Shaping a minibinder against a bacterial NifU N-terminal domain

Our starting design was a 63-residue minibinder with two helices, set against a bacterial NIF system FeS cluster assembly NifU N-terminal domain-containing protein.

Target sequence: MDRQLQIQILLDHYERPRHRGALEEADVRMPGGNPGCGDVVTIHLKGAEDHSHIEDVTYEGEGCTISMAAASMILEEVHEKNLTMDEVLRMDYNEMIDKLGRQIVASRPKCATLGLGTLKAAIRKYQKDRRLDAAGVERPDSGDGLVFGEGAEEAARRDRE

Starting binder sequence: SQEELERKQEFVLEGLFPIEGEFRARMREIRRQTPDPEERRRLREEARREYREAKRQMLSLLR

Predicted starting complex, target first:
């Protein structure tokens, strides 16, 4: 994809975010951030009745152009393709970086992966909560959810190969 | 149009990204040079306010 077109898509998602906002009926609200850079995102996730599909998912946050646009792009893909939670957990951070434009995001891989990383964390908490509910165990308190640039380190290791 | 694509590329690469890079550099400097937690928090909040204003002003040029 042409660099100019990738930047236009990035700017479009930054200016016209898809699925941005709070979700009052969310089952999980997962905060995420990159230490030291100041980007923050919160994923609001509501699971479908089958506990496998996503009924609705939104994000809120403040951050750089890349982190906010990437969150918008991933949530658009989740909604348009009706991805299951397990399909989202299997999404490859490197494919996302390539979609954004590897040269554009090269110095900021943690920005590029923050949204997807936080979404995966929200799904893991959702699935854990459902297992605990089914077993009759009380859920732990919320608030254990900062997501650090997990995907960025994996992507950097692959680039060194 | 090709001119519009070039303007958007310049806006992002020469406008938004430099503002974001300067903010990150400022945040790293505060973290390294400010051992007192309250002063570090105050300086970070000040830097974030300036960053938000710079981005707001830059984005207003796009519209």

Every structure and effect here came from computer prediction, and none was confirmed by experiment.

The binder's first helix laid L5, K8, Q9, F11, V12 and L13 along the target helix bearing Q4, I7, Q8 and L11. Further on, binder F17 sat among target L10, I66, I104 and R108, while E20 and R24 met the region around target C64. From the second helix, R52 paired with target E62, K55 and L59 reached Y14, and L62 touched L11 and E15.

1. With L59->A + L61->I, the binder was expected to bind far less tightly than the start. L59 had rested against target Y14, whereas L61 had no regular partner. The mutant could not be placed reliably, so lost cover over Y14 was only a plausible cause.

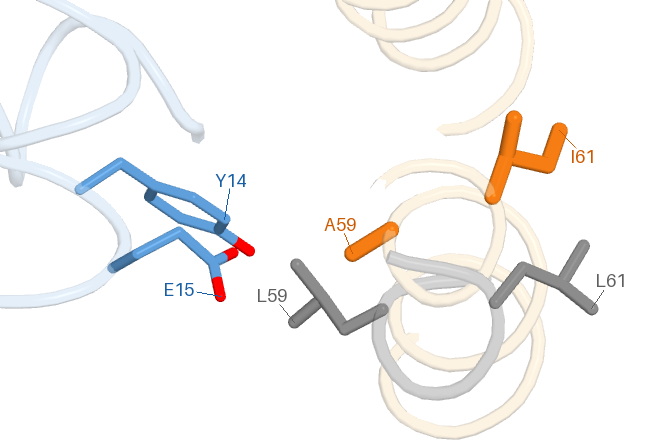
L59->A + L61->I near target Y14 and E15, with old side chains gray, new ones orange and target residues blue, as in all the close-ups. Each close-up shows one of several predicted models, with close polar atoms joined by dashes; the text goes by what most predictions agree on, which may be fewer bonds.

2. For E20->D + R48->M, the model expected binding to rise, and this became the running best. The shorter D20 kept hydrogen bonds to the backbone and side chain of target T65 but gave up the salt bridge to R108. M48 settled against target E62, which arginine had only grazed. Binder L16 gained target Y14 and Y51 gained G63, while R24 lost its salt bridge to D39. A closer fit may have outweighed the lost charge pairs, though neither mutation could be credited alone.

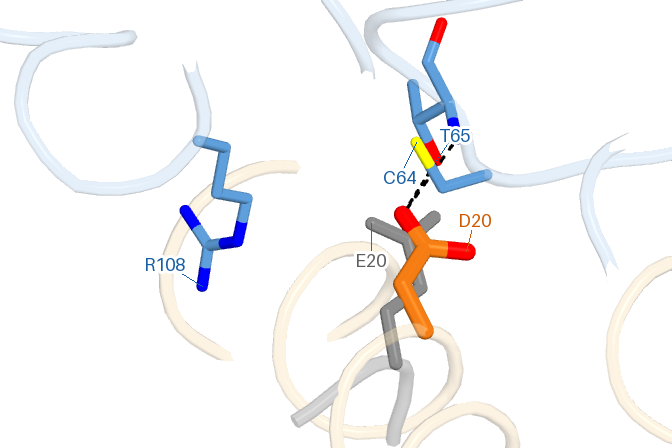
E20->D with target C64, T65 and R108.

3. In predicted binding, the R28->A + Q33->N mutant was impaired. R28 had only brushed target G36, and neither A28 nor either residue at 33 held a contact. Yet the pose shifted: binder E6, Q9 and E10 picked up target Q4, L11 and R3, while Q2, L5 and K8 lost contacts. The mutated sites offered little explanation for this rearrangement of the first helix.

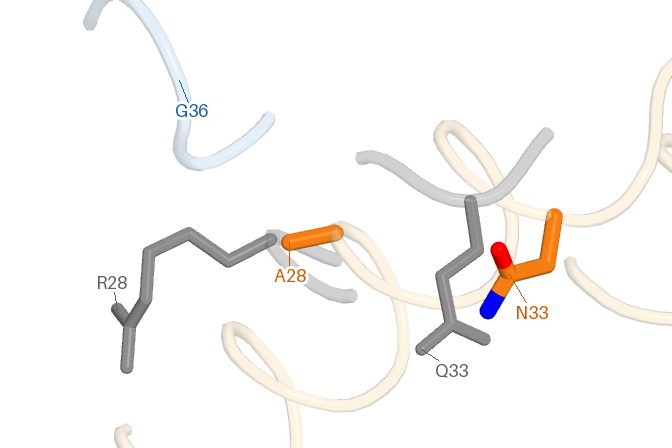
R28->A + Q33->N with target G36.

4. L5->D + L13->I left the modelled binder far less sticky toward the target. Binder L5 had lain against target Q4 and Q8, and aspartate reached neither. I13 kept target I7 and added L11, as the first helix's contacts rearranged again. Trading leucine's nonpolar surface for a short, charged side chain was a likely cost, but it was not isolated.

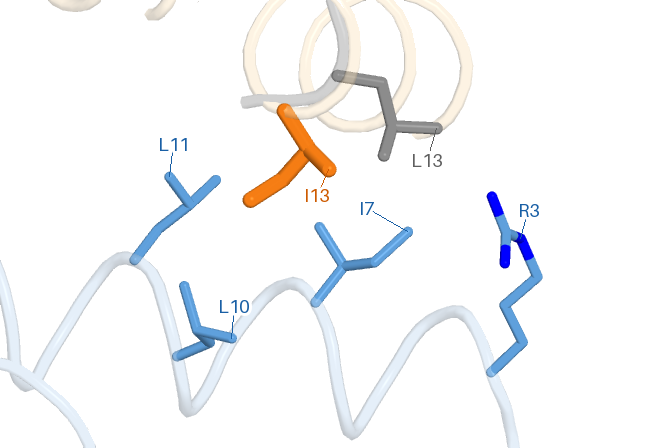
L13->I with target R3, I7, L10 and L11.

5. Next came K55->W, and predicted affinity fell far below the running best. Binder K55 had lain along target Y14 and hydrogen-bonded to both Y14 and T65. No dependable arrangement emerged for the mutant. Presumably a rigid, bulky ring could not replace a flexible chain whose charged tip served both partners.

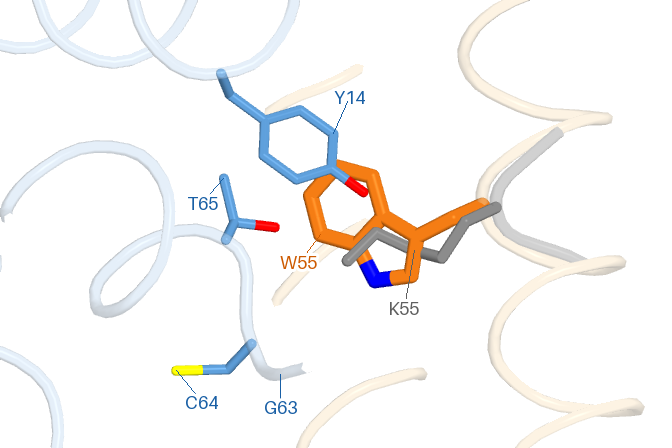
K55->W, laid onto the earlier design's pose, with target Y14, G63, C64 and T65.

6. Given L5->I + L62->Y, the complex was predicted to form far less readily. I5 kept leucine's partners, target Q4 and Q8, although binder Q2 lost its hydrogen bond to Q4. Y62 retained target L11 but let go of E15. The ring may have fitted poorly at the end of the second helix, though the mutation at 5 could have contributed.

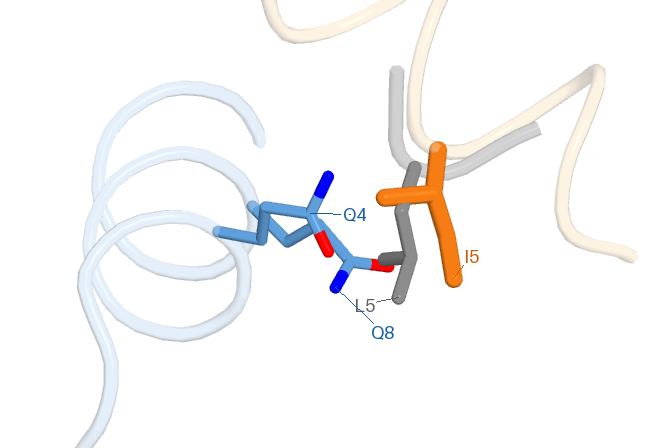
L5->I with target Q4 and Q8.

7. With F17->M + R24->K, the binder was expected to bind about as tightly, and the running best stood. Position 17 traded target T65, I66 and I104 for contact with R108, including a backbone hydrogen bond. Binder R24 had sat beside the like-charged R108, whereas K24 touched C64 and made a salt bridge to D39. A gain at 24 may have offset a loss at 17. The first helix rearranged here too, so that movement did not necessarily bring a penalty.

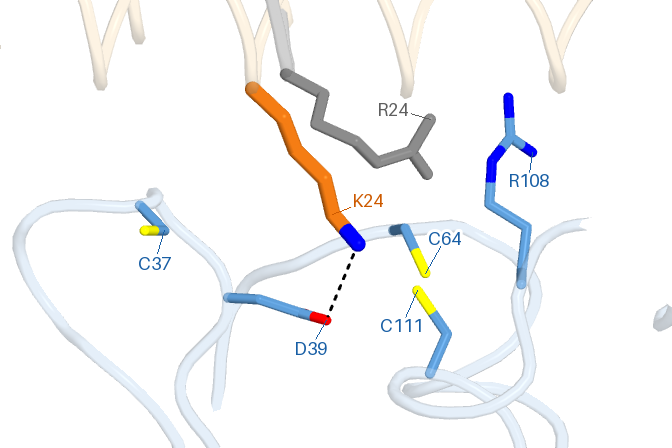
R24->K with target C37, D39, C64, R108 and C111.

8. For D20->N + R28->D, the model expected binding to fall sharply, and it found no trustworthy placement. Binder D20 had nestled against target C64 and hydrogen-bonded to T65, while R28 only skimmed G36. Asparagine swaps an accepting oxygen for a donor group, which could have spoiled the T65 bonds, but the charge reversal at 28 was also suspect.

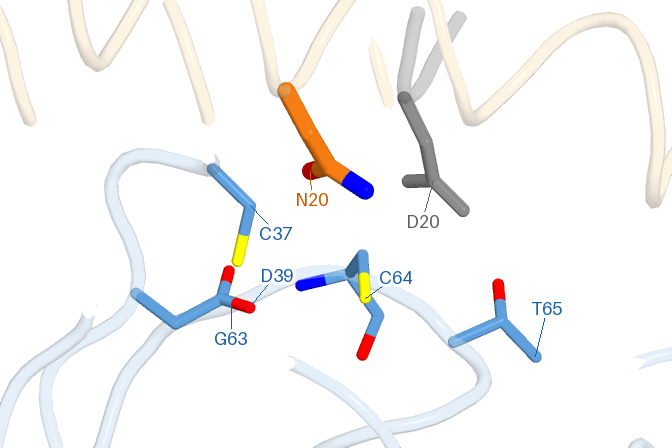
D20->N with target C37, D39, G63, C64 and T65.

9. The F23->Y + R63->A mutant was, by prediction, severely impaired. Binder F23 had lain on target G38, a contact tyrosine did not hold, and the first helix rearranged. Position 63, at the binder's tail, stayed clear of the target in both forms. Glycine leaves its backbone open to a flat ring, and the added hydroxyl may have disturbed that fit.

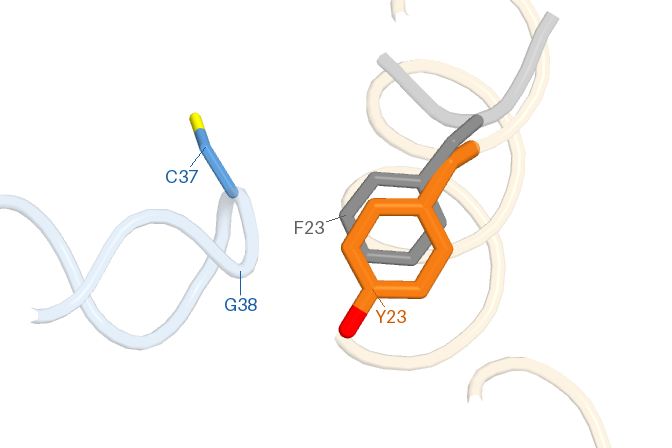
F23->Y with target C37 and G38.

10. L62->M made the binder far less sticky in the model. Like tyrosine before it, methionine kept target L11 and lost E15, this time alongside the familiar shift in first-helix contacts. Since this mutation stood alone, it suggested that leucine's branched shape mattered beyond simple greasiness.

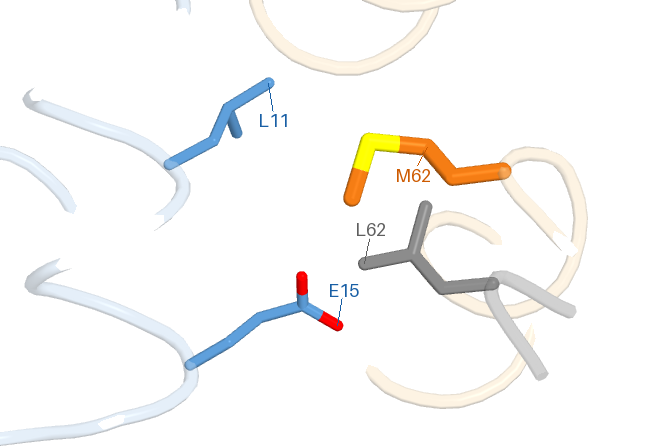
L62->M with target L11 and E15.

11. Then came F23->L, with computed affinity far below the running best. Leucine failed to keep target G38, and the first helix rearranged. Both substitutes at binder position 23 had now lost that contact, which pointed to a need for a flat, wholly nonpolar ring.

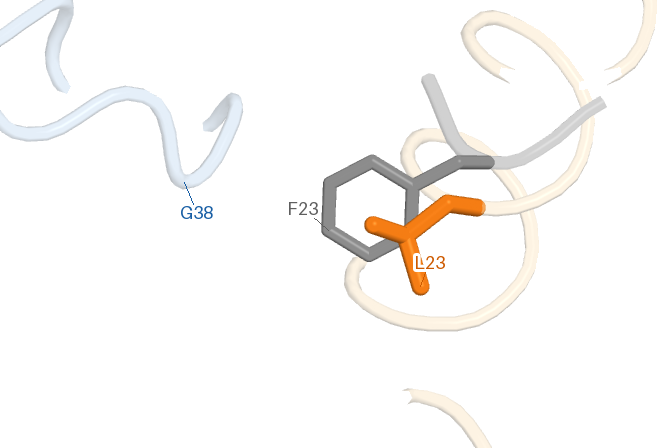
F23->L with target G38.

12. After R28->K, the complex was predicted to form about as readily, and the running best stayed. Lysine dropped arginine's faint touch on target G36, so that contact appeared dispensable. The positive charge was preserved, leaving its importance open.

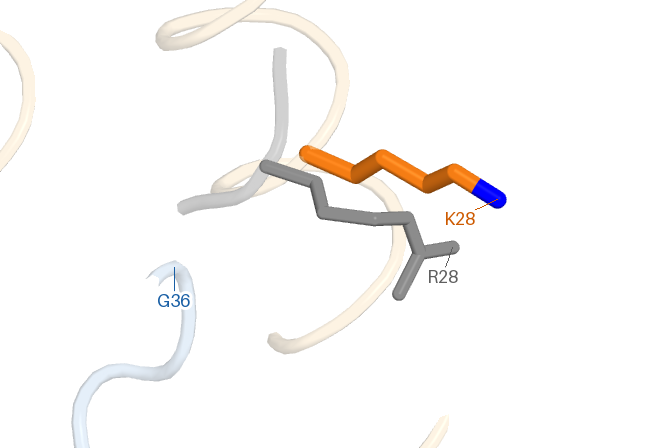
R28->K with target G36.

13. With Q9->R + L59->A, the binder was expected to bind less tightly. Position 9 moved from target I7 to Q8 and L11 as the first helix rearranged. A59 only grazed target Y14 and E15, where leucine had rested firmly on Y14. Both mutants carrying A59 had now lost ground, consistent with Y14 needing a larger neighbour, though neither tested it alone.

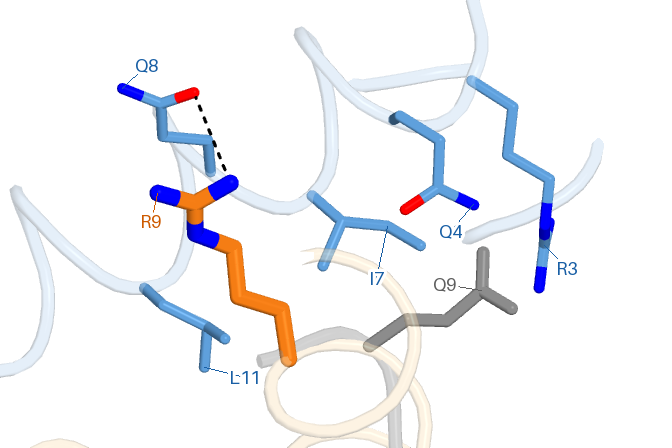
Q9->R with target R3, Q4, I7, Q8 and L11.

14. For Y51->F, the model expected binding to rise, giving a new running best. Removing the hydroxyl cost a hydrogen bond to the backbone of target G63, but the ring stayed against that glycine, and binder F17 regained target L10. A buried hydroxyl must repay the cost of shedding water, and this one perhaps had not.

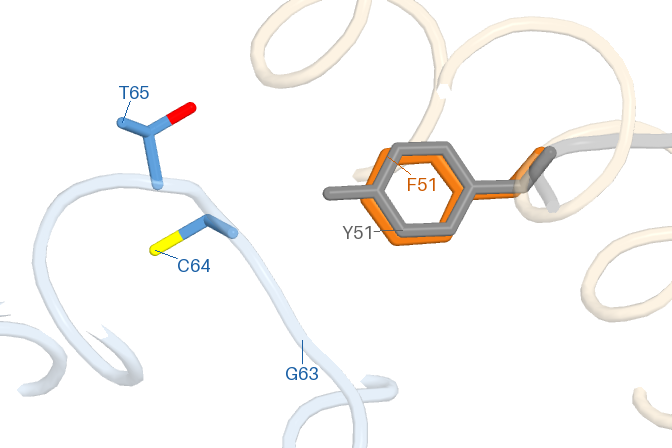
Y51->F with target G63, C64 and T65.

15. Predicted binding of the L13->D + R24->H mutant was improved, and it became the running best. D13 exchanged leucine's contact with target I7 for a salt bridge to R3, while binder F17 took up I7 and Q9 hydrogen-bonded to R3. H24 left the like-charged R108, tucked against target C37, D39 and C64, and hydrogen-bonded to D39. Both mutations seemed to suit the local charges, but their shares could not be separated.

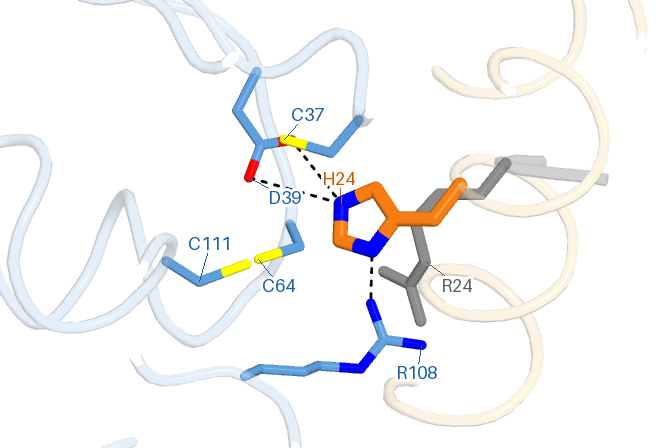
R24->H with target C37, D39, C64, R108 and C111.

16. F11->M + F17->Y rendered the binder less sticky by prediction. M11 lost the ring's contact with target L11. Y17 kept target L10, I66 and I104 and gained a backbone hydrogen bond to R108, but lost I7 and T65. Binder L16 also left target Y14, and F23 moved from G38 to G63. Thinner nonpolar packing may have been responsible, through either mutation.

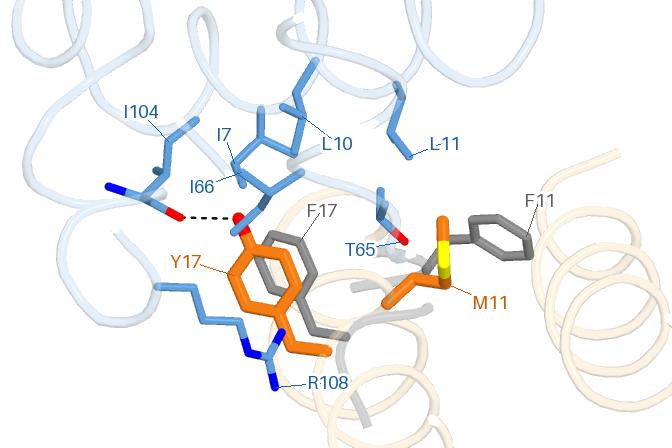
F11->M + F17->Y with target I7, L10, L11, T65, I66, I104 and R108.

The best design overall was mutant 15, carrying L13->D + E20->D + R24->H + R48->M + Y51->F. It was predicted to bind far better than the start, with a confidently modelled interface.

Final binder sequence: SQEELERKQEFVDEGLFPIDGEFHARMREIRRQTPDPEERRRLREEAMREFREAKRQMLSLLR

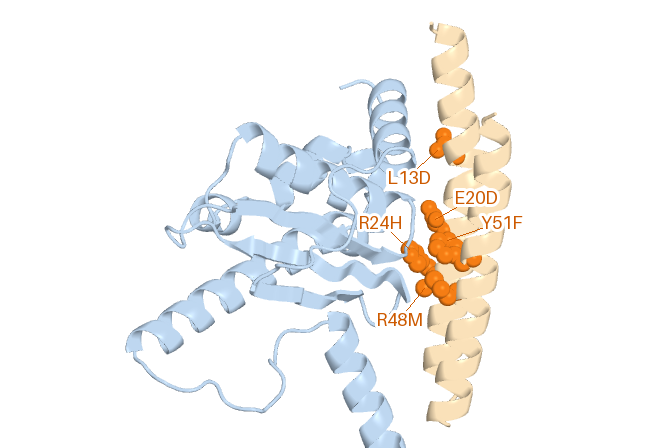
The whole final complex, with the target pale blue, the binder pale orange and side chains that differ from the start as orange spheres.

So what did this target want? The predictions favored nonpolar cover over its I7, L10, L11, Y14 and I66, supplied by binder F11, V12, L16, F17, L59 and L62, with L5 against its Q4 and Q8. They favored plain phenylalanine rings at binder positions 23 and 51, over target G38 and G63. Among polar contacts, they favored lysine at 55 for target Y14 and T65, aspartate at 20 for T65, aspartate at 13 for R3 and histidine at 24 for D39, while M48 and R52 flanked E62. The new residues at 13, 20, 24 and 48 arrived only in pairs.

The clearest things to avoid were tryptophan at 55, leucine at 23, methionine at 62 and a hydroxyl on the ring at 51. With less certainty, the predictions also argued against alanine at 59, asparagine at 20, replacing L5, and tyrosine at 17, 23 or 62.